Shaping a minibinder against a Hahella exonuclease

The target is a putative exonuclease from Hahella, or possibly one domain of it. The binder is a helical miniprotein of 68 residues.

Target sequence: MDPLFLDTETTNLDDTAEVVEIAVTNRHGTKLLNTLVKPQGPMSAAAQNVHQISELELKGAPSWPITYPRVYKLLYKRPVIIFNADFDVRILRQTCNAWALPPIPFTPLCAMRLYAEFHGQWSEKGQFKYQSQARALEQIGHPAAATSLHRAAYDAQMTSEIIYTMATGIKPLRAA

Starting binder: MLSEEEKEKIKKKFREAYEEFAKKLPNIKGPEEAEEYIEKIAERFPLSPETRKFFKYYLLPLIFGKND

Predicted starting complex, target first:
């Protein structure tokens, strides 16, 4: 069963956070889902500064109950690779709970934890040090390392690029 | 003791497990043989949960070309 790659943008980072954008790609970066989601709660200024999604854009977006059947059908019982899986899994659960919808069953794989092992740098705590996605892109020599835009589809594609580089040892943007 | 040598040994173990799997890649005939081989690698190289998922959910589909 081929894995999916997922990323979200959110209203904030805390236990009230909701999805405002969700994207899913295949391992080649093909977009299978890419949509804005209208949240119930307010958008934090910090989150908006990161993803640049305005409240005006979100007014025209579908709510989570409208989007949920598509997400459920796509993710159901699938392996889903997420750069920081614990975060996005929590945000998806919180968003479902805000609408009294069941959580979506899928098998998460955390690319950030996997890449920490691959990169092999130790933290002060004696564990492999997590690298941000931007640092991982830089460390593998990906030209997107200079990009600061944080949108869900692009970040899902970058996760697939990091994983591909790990699997093959081949830098995807350099001719052999 | 959690020395620099211990840290390098763990990092090398991850790479060795991956290289061992990749060496067998041309000879693996199907999903059943592939899963059996992952278990054999796990006996020789104590794999983290994330590394086991990587082999099963990313590498196997890449090798066998099954895209659902």
């Amino acid at each position: 069963m081929d894995p999916l790659f997922l990323d979200t943008e959110t209203t904030n980072l805390d236990d009230t956070a909701e999805v405002v954008e969700i994207a899913v790609t295949n391992r080649h970066g093909t977009k299978l889902l890419n949509t804005l989601v209208k949240p119930q709660g307010p958008m934090s200024a910090a989150a908006q500064n990161v993803h640049q999604i305005s409240e005006l854009e979100l007014k025209g977006a579908p709510s989570w109950p409208i989007t949920y059947p598509r997400v459920y059908k796509l993710l159901y019982k699938r392996p889903v690779i997420i750069f920081n899986a614990d975060f996005d899994v929590r945000i998806l659960r919180q968003t479902c709970n805000a609408w009294a919808l069941p959580p979506i069953p899928f098998t998460p794989l955390c690319a950030m934890r996997l890449y920490a092992e691959f990169h092999g740098q130790w933290s002060e705590k004696g564990q492999f040090k997590y690298q941000s996605q931007a640092r991982a892109l830089e460390q593998i020599g990906h030209p997107a390392a200079a990009t600061s835009l944080h949108r869900a589809a692009y970040d899902a594609q970058m996760t697939s690029e990091i994983i591909y580089t790990m699997a093959t040892g081949i830098k995807p943007l350099r001719a052999a | 003791m959690l020395s620099e040598e211990e840290k390098e040994k763990i990092k090398k173990k991850f790479r060795e497990a991956y290289e061992e799997f990749a060496k067998k890649l041309p000879n693996i005939k199907g999903p059943e043989e592939a899963e059996e081989y992952i278990e054999k690698i796990a006996e020789r190289f104590p794999l983290s949960p994330e590394t086991r998922k990587f082999f099963k959910y990313y590498l196997l589909p890449l090798i066998f070309g099954k895209n659902d």

The target's site includes helical residues such as L114, E117, F118, I163 and A167, strand residues such as F5, I81 and L109, and loop residues such as R27, G120 and W122. The binder meets it mainly through its first and third helices.

Every structure and binding change here is computed, not measured. Each design applies swaps to the parent sequence, the best binder so far, and is compared with it.

Problem: Is predicted binding stronger or weaker with F14N/L62M/D68N?

Solution: Stronger, and this becomes the parent sequence. In the first helix, F14 lies against target F118, whereas the smaller N14 only grazes target E117 and F128. In the third helix, M62 meets target A167 where L62 met R27, and binder Y58 gains hydrogen bonds to that arginine. At the tail, N68 reaches target D2, perhaps because it lacks aspartate's repelling charge. No single swap can take the credit.

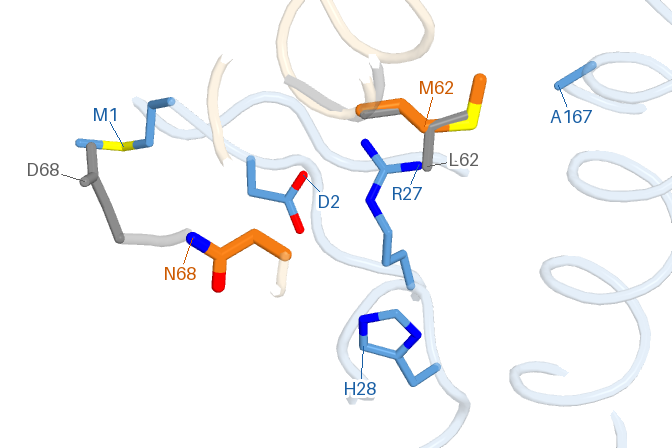
L62M/D68N near target D2, R27 and A167, with old side chains gray, new ones orange and target residues blue. Dashes in these pictures mark polar contacts in a single prediction; the discussion ignores those that don't recur across predictions.

Problem: Does A34G compromise predicted binding?

Solution: No, it strengthens it, and the swap is kept. Position 34 sits in the binder's second helix, where neither alanine nor glycine makes lasting contact with the target. The contacts do not explain the gain.

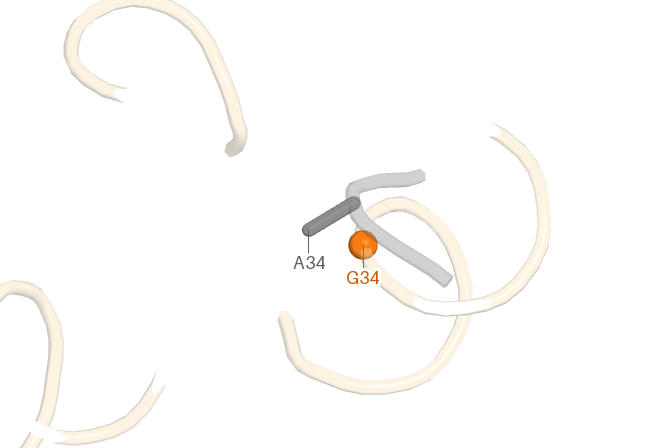
A34G, with no target residue near enough to draw.

Problem: Is modelled binding diminished by L2P?

Solution: No, it is about equal, and the parent sequence stays. L2, in the binder's opening loop, rests on target W122, while proline only brushes W122 and G126. This peripheral contact seems to matter little.

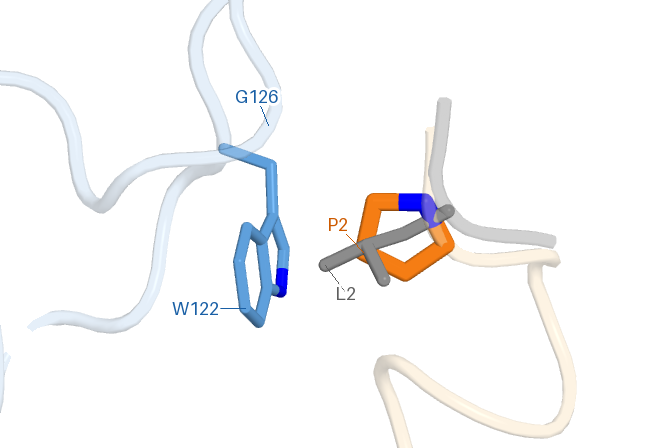
L2P beside target W122 and G126.

Problem: Is complex formation predicted to be favoured or disfavoured by K53A?

Solution: Neither, so the swap is not kept. K53, in the third helix, hydrogen bonds to the backbone of target P108 and leans on L109. Alanine retains only the L109 contact, suggesting that the hydrogen bond is dispensable.

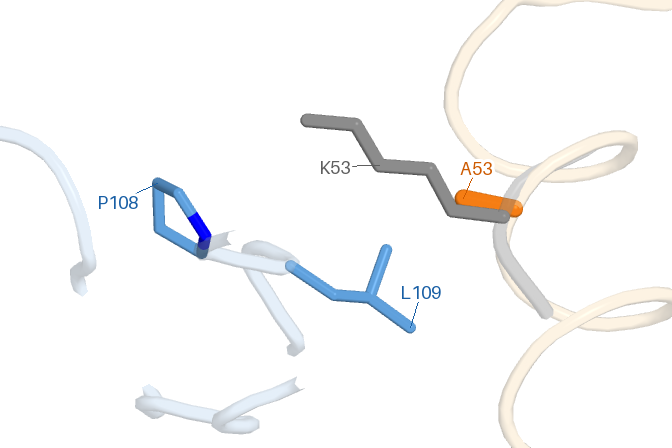
K53A beside target P108 and L109.

Problem: Is E50K/K53R expected to make the binder stick better?

Solution: No, predicted binding is much worse, and the pair is dropped. E50, in the third helix, touches target C110, R113 and L114. Lysine forms a salt bridge with target E117 but leaves C110 and puts a positive charge near R113. R53 keeps the bond to target P108 but loses L109. Since position 53 tolerates alanine, the charge reversal is the likelier culprit, though it is not tested alone.

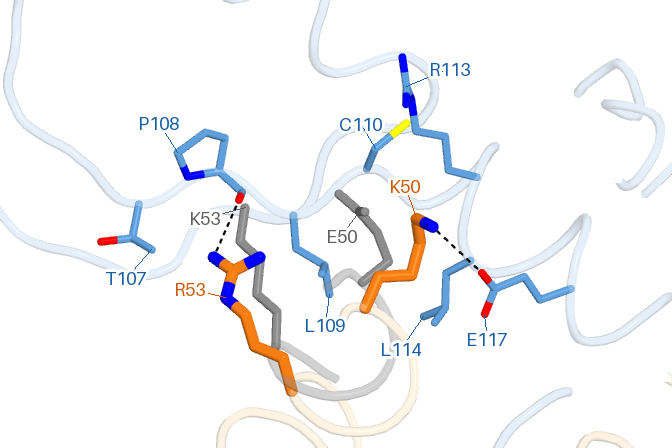
E50K/K53R with target P108, L109, C110, R113 and E117.

Problem: Is predicted binding better after K11N, or not?

Solution: Better, and N11 joins the parent sequence. In the first helix, lysine lies against target W122 and F128. Asparagine instead hydrogen bonds to W122 and the backbone of G120. A short amide can both donate and accept hydrogen bonds, which probably suits this loop better than a long, flexible side chain.

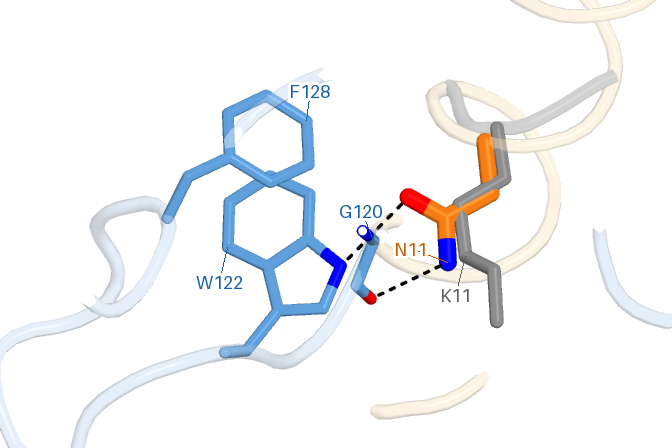
K11N among target G120, W122 and F128.

Problem: Does E16M/F54L give stronger or weaker modelled binding?

Solution: Stronger, and both swaps carry forward. Position 16, in the first helix, has no lasting target contact before or after. In the third helix, F54 touches target L114, I163, M166 and A167, while the smaller leucine settles against L109 and L114. Meanwhile, binder N14 gains a hydrogen bond to the backbone of target E117, and binder R15 meets target F118. Leucine may let the first helix seat better, but its effect cannot be separated from that of E16M.

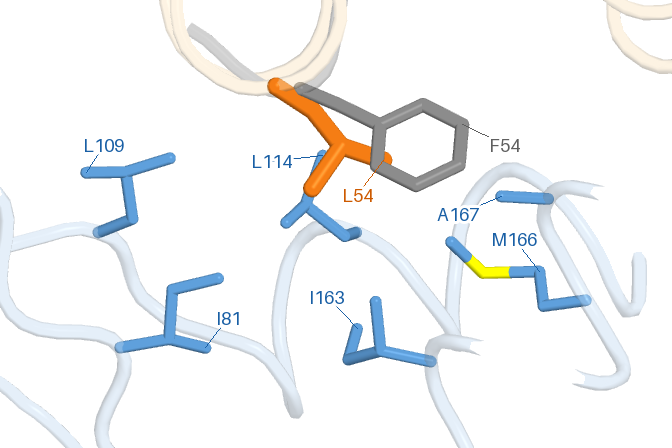
F54L among target L109, L114, I163, M166 and A167.

Problem: Is binding predicted to be compromised by R15P?

Solution: Yes, severely, so R15 stays. Proline gives up arginine's contact with target F118, and binder Y58 loses its I81 contact and its backbone bond to target R27. Proline lacks a backbone amide hydrogen and may distort the first helix, which could explain such distant effects.

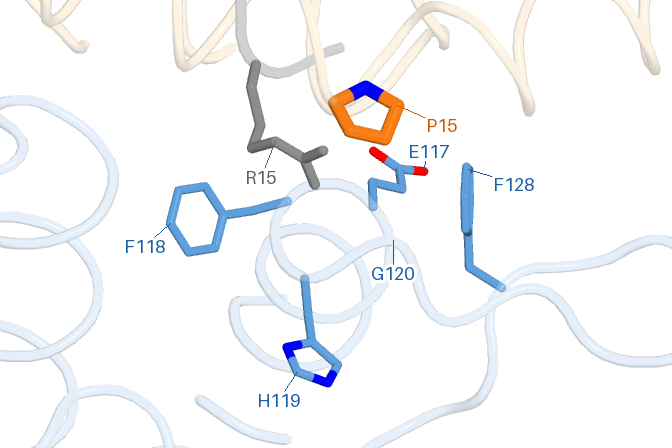
R15P near target E117, F118 and H119.

Problem: Does E50Y/L54D diminish computed binding?

Solution: Yes, greatly, and the parent sequence stands. E50 now hydrogen bonds to the backbone of target C110 and touches L109 and L114, whereas tyrosine makes no lasting contact. D54 forms a salt bridge with target R113, but loses L109 and brings a negative charge to hydrophobic L114, close to the like-charged E117. The binder shifts position, and either swap could be responsible.

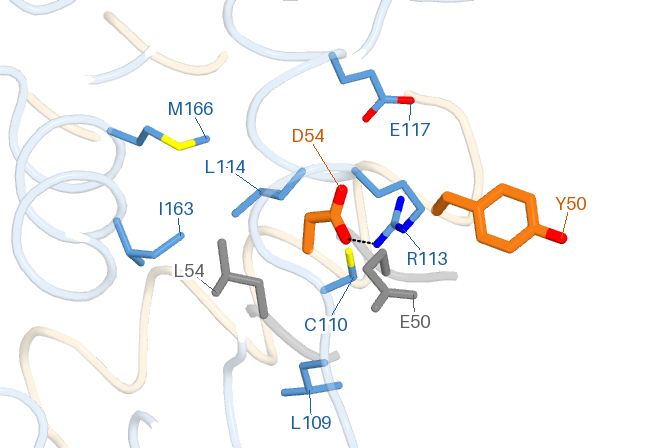
E50Y/L54D with target L109, C110, R113, L114 and E117.

Problem: In the prediction, does R15Q/Y58H/P61F favour or disfavour the complex?

Solution: It strongly disfavours it, and all three are discarded. Q15 loses target F118. Y58, in the third helix, nestles among target P3, F5, R27, I81, I163 and A167, but the smaller, more polar histidine keeps only A167. Nearby, F61 presses on target R27 and Y164, where proline only skimmed M1, D2 and R27. The binder moves. Losing the tyrosine's broad contact is a plausible cause, though the swaps are not separated.

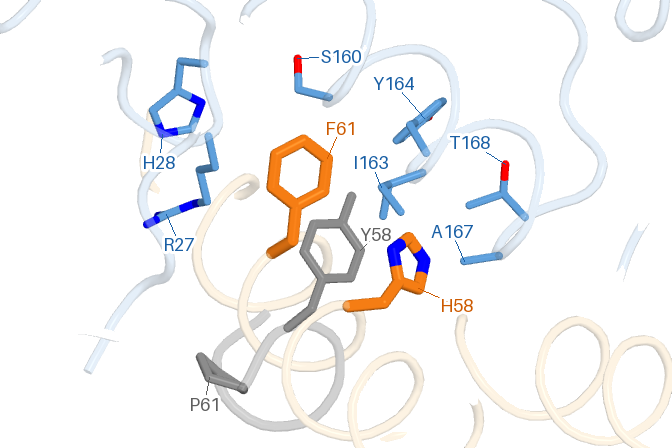
Y58H/P61F near target R27, I163, Y164 and A167.

Problem: Should we expect P61G to make the binder stick better?

Solution: No, modelled binding is worse, so proline stays. Both residues only graze the target's N-terminus and R27. Yet binder N14, R15 and Y18 lose their contacts with target E117, F118 and A167, respectively. Proline's rigidity may help hold the binder in shape, something flexible glycine would do poorly.

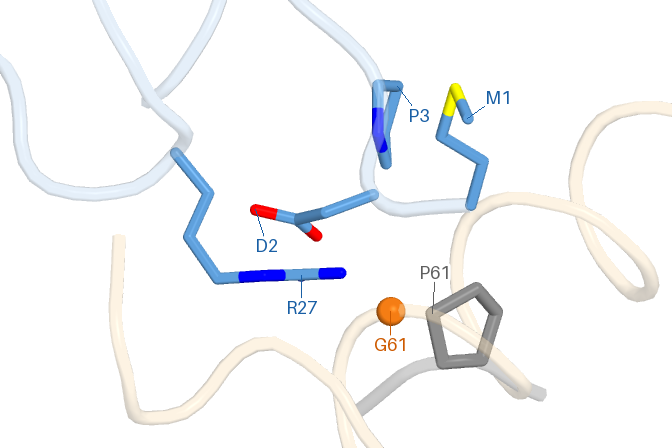
P61G beside target M1, D2, P3 and R27.

Problem: Is computed binding better after N11M/N14K/R15L, or not?

Solution: It is far worse, and the parent sequence is retained. M11 touches target G120 and F128 but cannot reproduce asparagine's hydrogen bonds to G120 and W122. K14 loses the bond to the backbone of target E117, and L15 makes no lasting contact in place of F118. The first helix appears to benefit from these polar residues as a group, though their separate shares are unknown.

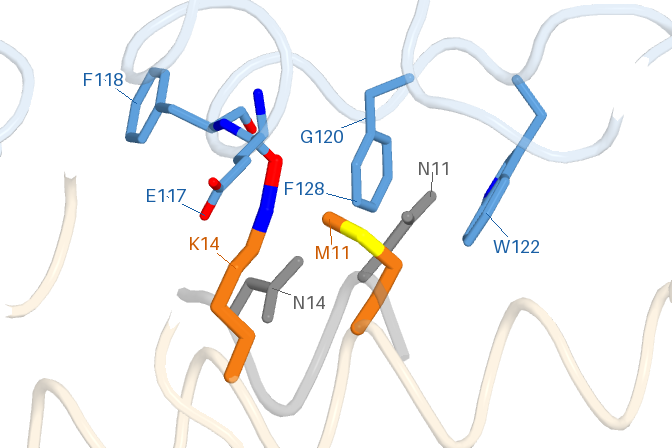
N11M/N14K with target E117, G120, W122 and F128.

Problem: Is the Y58S variant's predicted binding stronger or weaker?

Solution: Much weaker, so Y58 is kept. Serine makes no lasting contact with the largely hydrophobic patch around target F5, I81 and I163, and several first-helix contacts also disappear. This swap isolates position 58 and suggests that the tyrosine's large ring anchors the interface.

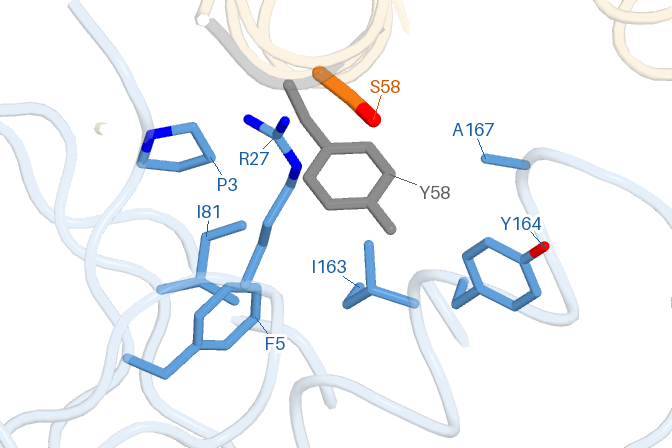
Y58S facing target F5, R27, I81, I163 and A167.

Problem: Does K7L compromise modelled binding?

Solution: Yes, and it is set aside. K7, in the first helix, lies against target W122. Leucine touches W122 and also G126, Q127 and F128, but binder L2 and I10 lose W122, and binder N11 loses its bond to target G120. The extra contact seems to come at the expense of the neighbours' fit.

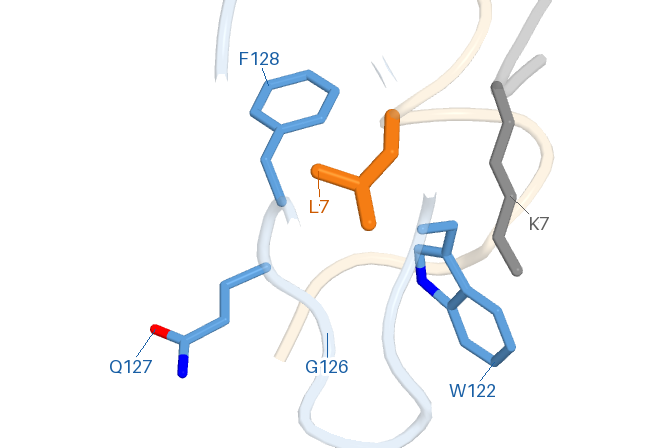
K7L with target W122, G126, Q127 and F128.

Problem: Is predicted binding diminished in the K7E variant?

Solution: Yes, sharply, and K7 remains. Glutamate still touches target W122, but binder N11 loses its hydrogen bond to that residue, and binder L54 loses target L109. A positive charge can interact favourably with a tryptophan ring, which may be why neither leucine nor glutamate matches lysine.

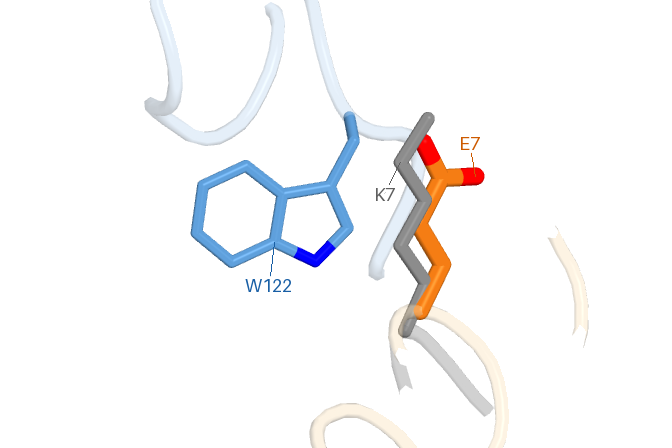
K7E beside target W122.

The best design overall carries K11N/F14N/E16M/A34G/F54L/L62M/D68N. Its predicted binding is far better than that of the start, and its interface is modelled with confidence.

Final binder: MLSEEEKEKINKKNRMAYEEFAKKLPNIKGPEEGEEYIEKIAERFPLSPETRKLFKYYLLPMIFGKNN

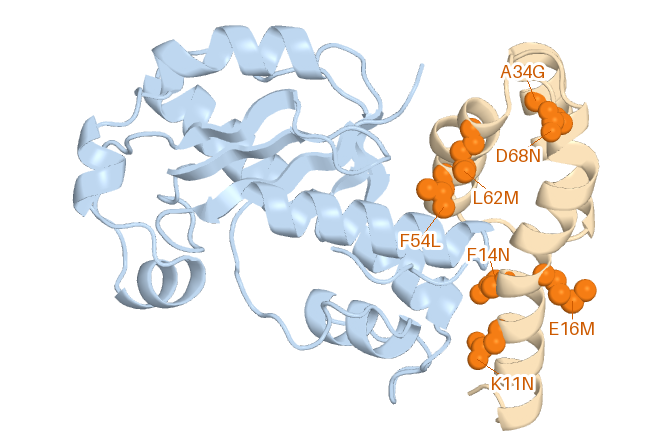
The final complex, with the target pale blue, the binder pale orange and side chains that differ from the start as orange spheres.

So what does this target want? On the binder's third helix, the predictions favour a large aromatic residue, Y58, against target F5, I81, I163 and A167. They also favour rigid P61 and, with less direct evidence, hydrophobic L54 against target L109 and L114 and acidic E50 at the C110 backbone. On the first helix, they favour positive K7 at target W122 and the short amide of N11 at G120 and W122. N14 at the target's E117 backbone and R15 at F118 appear to help too. Binder positions 2 and 53 tolerate the swaps tried.

The predictions argue against shrinking Y58, replacing K7 with leucine or glutamate, and placing proline at 15 or glycine at 61. Designs with lysine at 50 or aspartate at 54 also fare poorly alongside their other swaps, despite new salt bridges. An added contact is worth judging by what happens to the rest of the interface.